# Substitutions in a minibinder for an XRE family regulator

The target, an XRE family transcriptional regulator from Rhodobacterales: MNETLYPALGMAVRKHREQLGLSQSALGSRVNMARTTITNIEAGGQNIMMHQFVELANALRVKPVELLEEIGDLQAPESAEEQDPAMESLLMKLTKPIKAPKA

The starting binder, 72 residues long: MTKEDVMKILKKYDAPIEGFAVLLGLVEKYPEKFKSEKFLDRLISYLDKKGSEYSKLKNVFIDFKKILKEEN

Backbone model:
Amino acid sequence: MNETLYPALGMAVRKHREQLGLSQSALGSRVNMARTTITNIEAGGQNIMMHQFVELANALRVKPVELLEEIGDLQAPESAEEQDPAMESLLMKLTKPIKAPKA
Amino acid sequence: MTKEDVMKILKKYDAPIEGFAVLLGLVEKYPEKFKSEKFLDRLISYLDKKGSEYSKLKNVFIDFKKILKEEN
Repeated sequence: MNETLYPALGMAVRKHREQLGLSQSALGSRVNMARTTITNIEAGGQNIMMHQFVELANALRVKPVELLEEIGDLQAPESAEEQDPAMESLLMKLTKPIKAPKA
Repeated sequence: MTKEDVMKILKKYDAPIEGFAVLLGLVEKYPEKFKSEKFLDRLISYLDKKGSEYSKLKNVFIDFKKILKEEN
């Protein structure tokens, strides 16, 4: 389960927002989200869709791919299965988190 | 296939980001796998058998194949 992804996203969003000197309200205005949605994102309690992620990255002046890499944690293949990961392992990683976001 | 190509495809299908973060990392770590049409065909076939709830992920790999064909 990706229970660490959204806390990592929240930390990254807060870090970049504060580096730009933006309030949560100001960031929310830039991405058409309520301030309370920004607060929930920064606390790691809000699932977001890909288009929302791209808009956040752009408003934070970070390339979306770089922000996704910052919050990602796929460094495990370097440790045990670096040569040729099993198809089943990849399928398990890819199929768990695609369900619709929580309301 | 570039990171920008992958992000463009992921944005097109607009799903929750957690699975796509995993996918992007896997593409970075194992680019040869995701350049293999045979590997992509196996992924597509597996996802097709799993049913419609994986349609977005299946379509992602179909688009990966399109990029590979355009590069070959």

The binder's first two helices meet a largely hydrophobic target patch around L5, M50, V65 and L68. Its second, fourth and fifth helices contact target M87, L90, L91 and L94. Every verdict on binding is a prediction, and the structures too are computed rather than measured. Each trial modifies the best design so far, called the template.

## Trial 1: P to H at position 16, V to L at 22, Y to L at 30, F to W at 39

Q: Binder P16 touches target M49, V22 grazes L94, Y30 meets P85, and F39 meets M87 and L90. Do these substitutions improve predicted affinity?

A: No, it drops, and the template stays. The variant cannot be placed reliably, and no single substitution can be blamed.

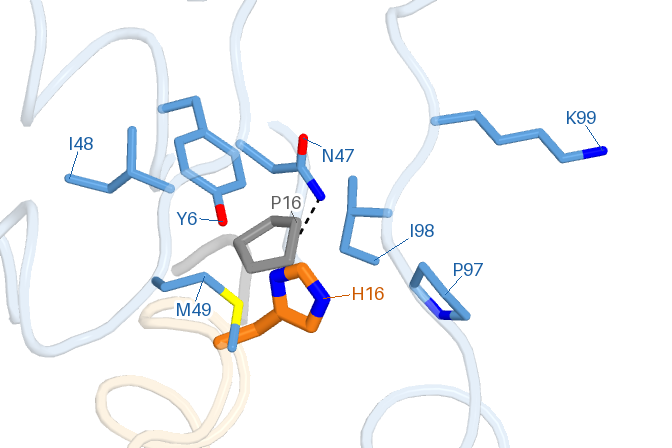
P to H at position 16 near target M49, with old side chains gray, new ones orange and target residues blue. Throughout, dashed lines are the polar contacts of just the one model drawn; only those that persist from model to model count as bonds in the text.

## Trial 2: I to F at position 17

Q: Binder I17, in helix 2, contacts target L5, Y6, I48, M50 and F53. Would phenylalanine hold more firmly?

A: Yes, the predicted hold is firmer, and this becomes the template. F17 keeps the backbone hydrogen bond to target I48 and trades M50 for L9 and L68. The larger ring probably fills this hydrophobic pocket better.

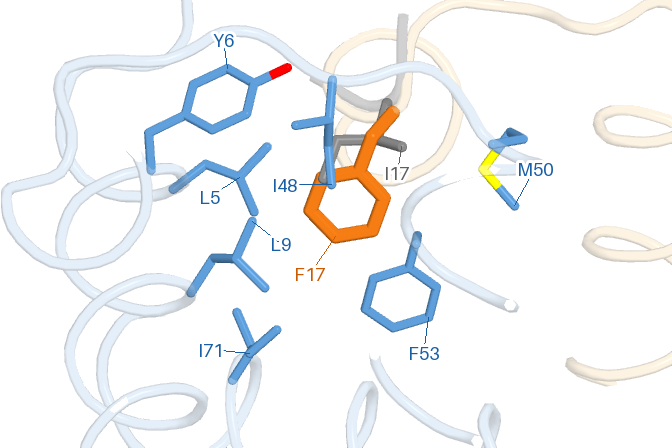
I to F at position 17 among target L5, L9 and F53.

## Trial 3: K to I at position 29

Q: Binder K29 only brushes target E78 and A80. With isoleucine, would the complex be more or less stable?

A: Far less stable in the model, so the template stays. No dependable pose emerges, and such faint contacts do not explain the loss.

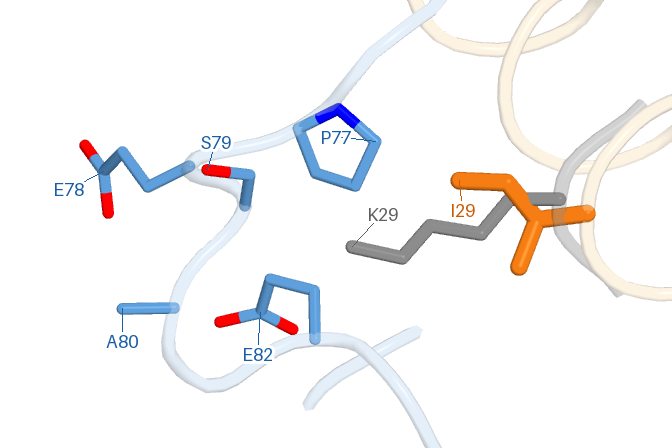
K to I at position 29 near target E78 and A80.

## Trial 4: K to R at position 11, Y to I at 30

Q: Binder K11 grazes target M50 and V54, while Y30 hydrogen-bonds to the E82 backbone and touches Q83, P85 and L90. Does predicted affinity rise?

A: No, it drops, leaving the pose uncertain and the template unchanged. Isoleucine cannot make that side-chain hydrogen bond, which may contribute.

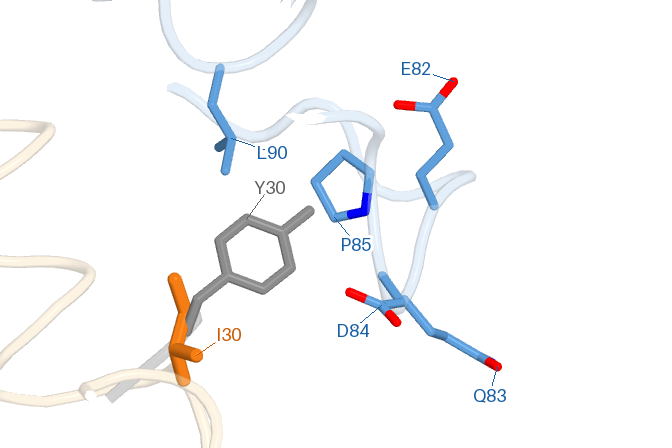
Y to I at position 30, overlaid on the template's pose near target E82 and P85.

## Trial 5: D to T at position 14, V to W at 22, E to I at 53, Y to D at 54

Q: Binder D14 hydrogen-bonds to target H51, V22 contacts K93, L94 and P97, E53 skims K99, and Y54 meets T95 and K99. Would this set hold more firmly?

A: No, the predicted hold is far weaker, with no trustworthy pose. The template stays. Tryptophan may crowd the interface, but its effect is not isolated.

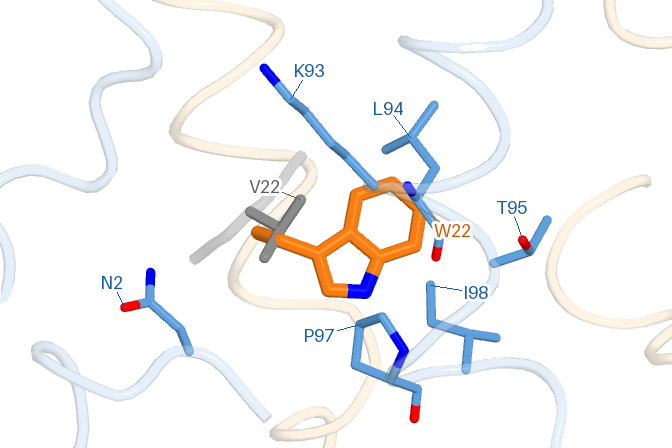
V to W at position 22, overlaid on the template's pose near target K93, L94 and P97.

## Trial 6: D to E at position 14, L to F at 47

Q: Binder D14 sits in a loop against target M49 and H51, and L47 just reaches T95. Would larger residues make the complex more or less stable?

A: Less stable, as computed, and the template stays. The pose is unresolved. Aspartate's shorter reach may suit H51, though position 47 could be responsible.

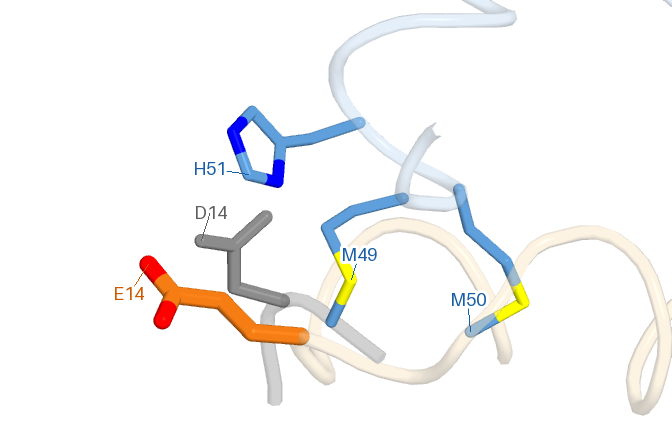
D to E at position 14 beside target M49 and H51.

## Trial 7: K to Y at position 11

Q: Binder K11, in helix 1, lightly touches target M50 and V54. Does tyrosine improve predicted affinity?

A: No, it is steady, so the template stays. Y11 rests on target M50, H51 and V54, but contacts lost elsewhere may offset this.

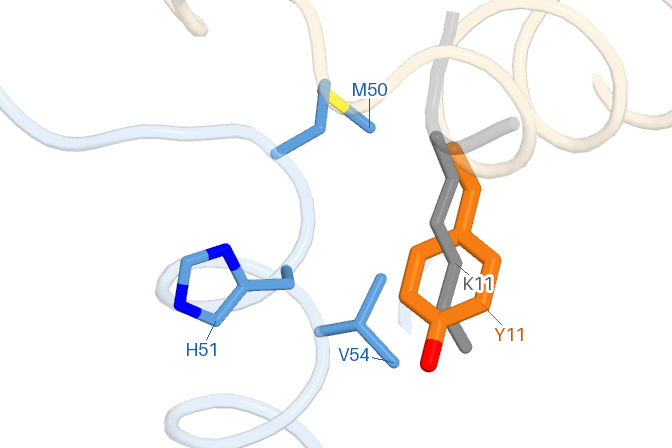
K to Y at position 11 beside target M50, H51 and V54.

## Trial 8: M to L at position 7, G to K at 19

Q: Binder M7 contacts target P64 and V65, and G19 scarcely reaches P97 and I98. Would this pair hold more firmly?

A: Yes, in the prediction, and both enter the template. L7 meets target M50 and P64, while K19 hydrogen-bonds to the L94 and K96 backbone. Lysine offers reach and a donor group that glycine lacks, although either substitution could account for the gain.

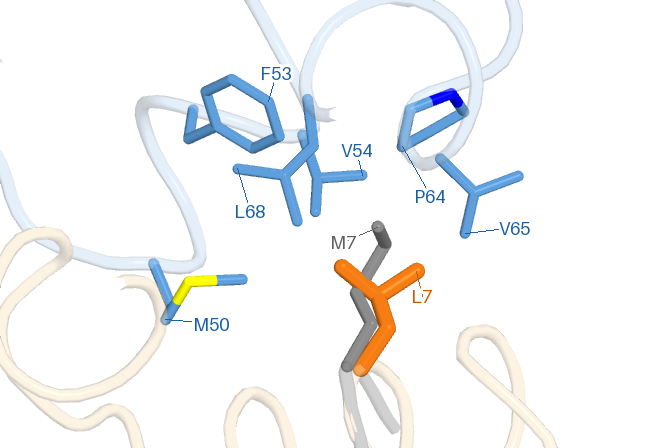
M to L at position 7 near target M50, P64 and V65.

## Trial 9: L to H at position 7

Q: Binder L7 lies against target M50 and P64. With histidine, would the complex be more or less stable?

A: It is predicted to be less stable, and leucine stays. H7 touches target P64 and V65 but leaves M50. A polar ring probably suits this greasy patch less than leucine does.

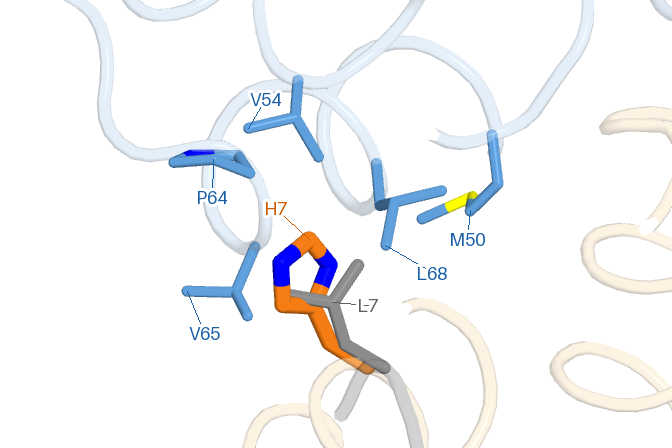
L to H at position 7 near target M50, P64 and V65.

## Trial 10: L to A at position 10, A to V at 21

Q: Binder L10 grazes target M50, and A21 touches L5. Does this pair raise predicted affinity?

A: Yes, and both are kept. A10 settles against target M50, V21 adds L74, and binder D14 gains a hydrogen bond to the M50 backbone. Shrinking one side chain while enlarging another may allow a closer fit.

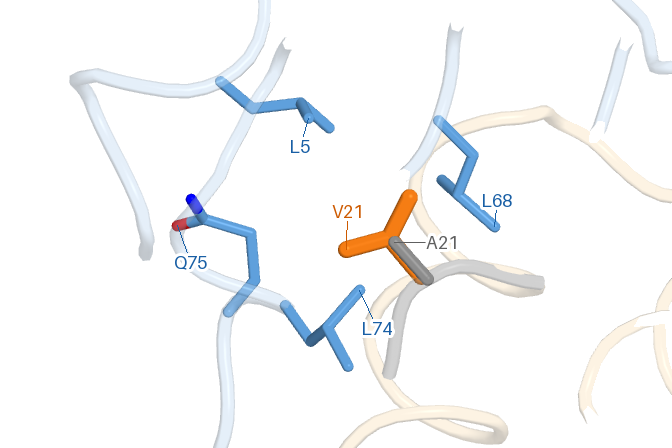
A to V at position 21 near target L5 and L74.

## Trial 11: E to A at position 4

Q: Binder E4 leans on target V65. Would alanine hold more firmly?

A: No, about as firmly in the model, and the template stays. A4 hardly reaches V65, suggesting that this contact contributes little.

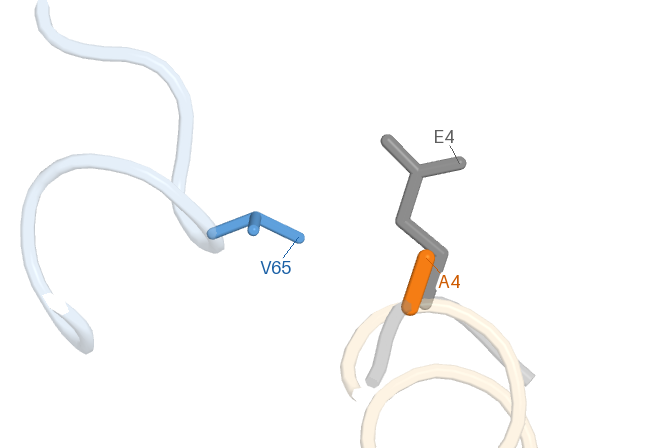
E to A at position 4 beside target V65.

## Trial 12: K to Q at position 29

Q: Binder K29 now skims target P77 and E81. With glutamine, would the complex be more or less stable?

A: Predicted stability is about equal, so lysine stays. Q29 just brushes target E82. Given isoleucine's result, polarity may matter more than charge beside this acidic loop.

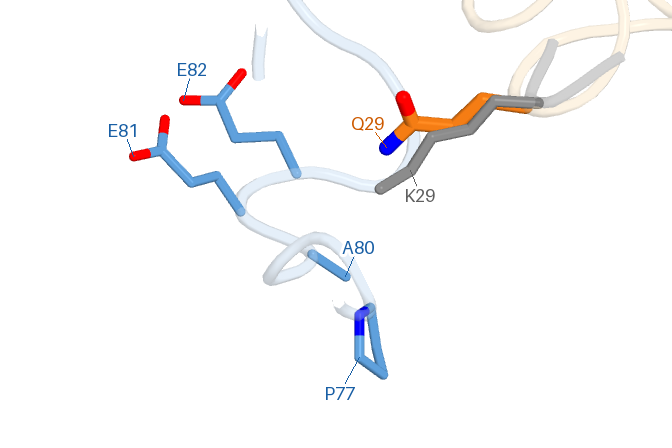
K to Q at position 29 near target E81 and E82.

## Trial 13: A to M at position 15

Q: Binder A15, in a loop, makes a backbone hydrogen bond with target M50. Does methionine improve predicted affinity?

A: Yes, and it joins the template. M15 keeps that bond without adding contacts, while binder K3, K11 and P16 gain target L68, M50 and I98, respectively. The benefit may be indirect.

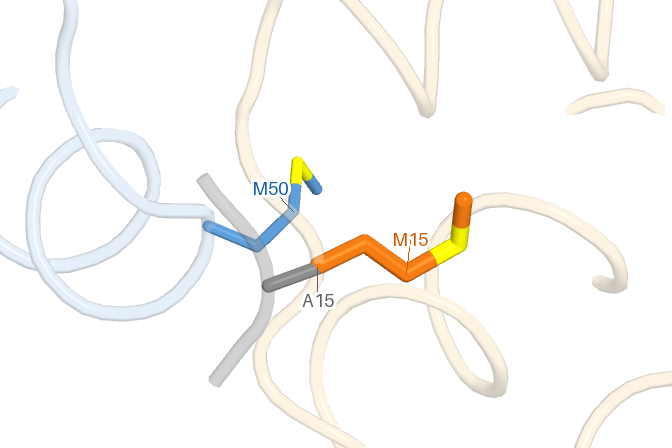
A to M at position 15 beside target M50.

## Trial 14: V to I at position 22, Y to N at 30

Q: Binder V22 contacts target K93 and L94, while Y30 hydrogen-bonds to the E82 backbone and touches P85 and L90. Would this pair hold more firmly?

A: No, the predicted hold is similar, and the template stays. I22 meets target M1 and L94, and N30 bonds to the D84 backbone, apparently an even trade.

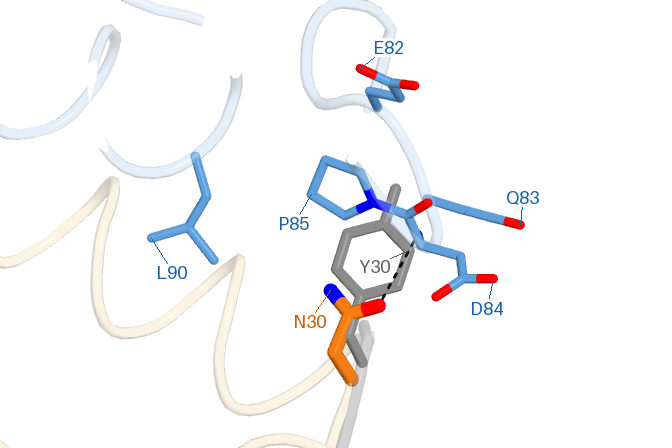
Y to N at position 30 near target E82, D84 and P85.

## Trial 15: Y to F at position 54

Q: Binder Y54, in a loop, rests on target T95. With phenylalanine, would the complex be more or less stable?

A: About equally stable, as modelled, so tyrosine stays. F54 keeps the contact, suggesting that the hydroxyl is dispensable.

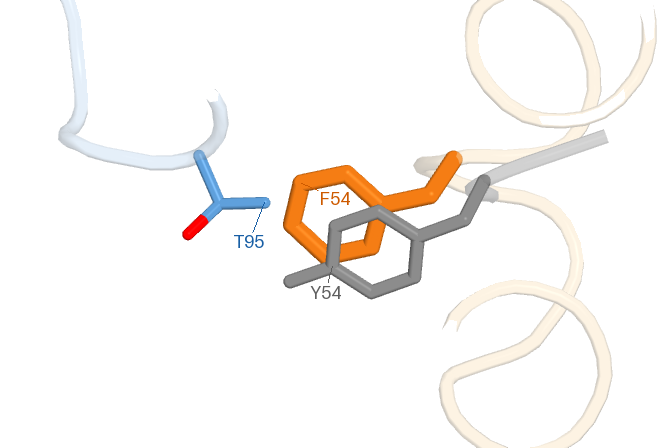
Y to F at position 54 beside target T95.

## Trial 16: K to L at position 11, Y to N at 30, K to M at 33, Y to R at 46

Q: Binder K11 touches target M50 and V54, Y30 bonds to the E82 backbone, K33 forms a salt bridge with D84, and Y46 contacts M87 and L91. Does predicted affinity rise?

A: Yes, and all four are kept. L11 adds target H51, N30 hydrogen-bonds to the E82 and D84 backbone, and M33 gives up the salt bridge but lies against D84 and P85. R46 retains L91 and pairs its positive charge with E88. Any of these may help, but none is tested alone.

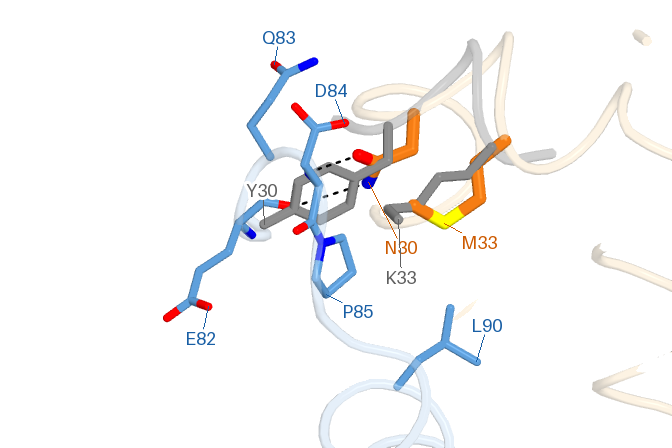
Y to N at position 30 and K to M at 33 near target E82, D84 and P85.

## Trial 17: E to S at position 18, L to H at 43

Q: Binder E18 contacts target N2, L5 and Y6, and L43 contacts M87, L90 and L91. Would this pair hold more firmly?

A: No, the predicted hold is weaker, and the template stays. The pose shifts, with S18 keeping only target Y6 and H43 only L91. Reduced packing at either site is a plausible cause.

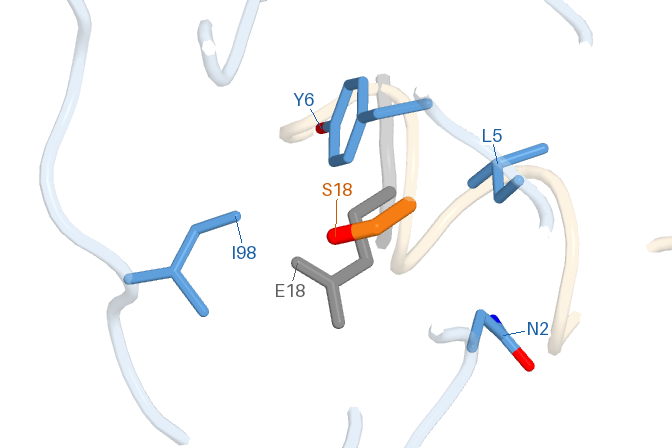
E to S at position 18 near target N2, L5 and Y6.

## The best design

The template from trial 16 is best overall, with a confidently modelled interface and far better predicted binding than the start.

Its sequence: MTKEDVLKIALKYDMPFEKFVVLLGLVEKNPEMFKSEKFLDRLISRLDKKGSEYSKLKNVFIDFKKILKEEN

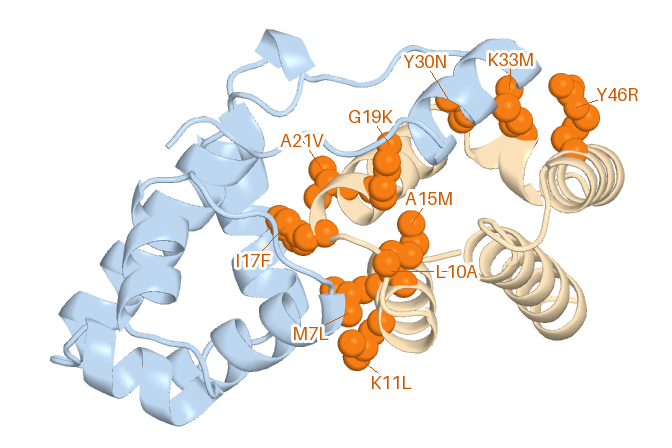
The final complex, with the target pale blue, the binder pale orange and side chains that differ from the start as orange spheres.

## What the target wants

The predictions favor phenylalanine at binder position 17, in the pocket of target L5, L9, I48, F53 and L68. Nonpolar residues at binder positions 7, 10 and 11 surround target M50, beside backbone hydrogen bonds from positions 15 and 17 and the bond from D14 to target H51. Methionine at 15 is favored, perhaps indirectly.

Hydrophobic binder residues 23, 26, 39 and 43 cover the target helix from M87 to L94. Nearby, binder K19 and N30 bond to target backbone and R46 pairs with E88, though each arrived with other substitutions.

The predictions argue against histidine at binder position 7 and isoleucine at 29. Less certainly, they discourage replacing D14, putting aliphatic residues at 30, or combining serine at 18 with histidine at 43.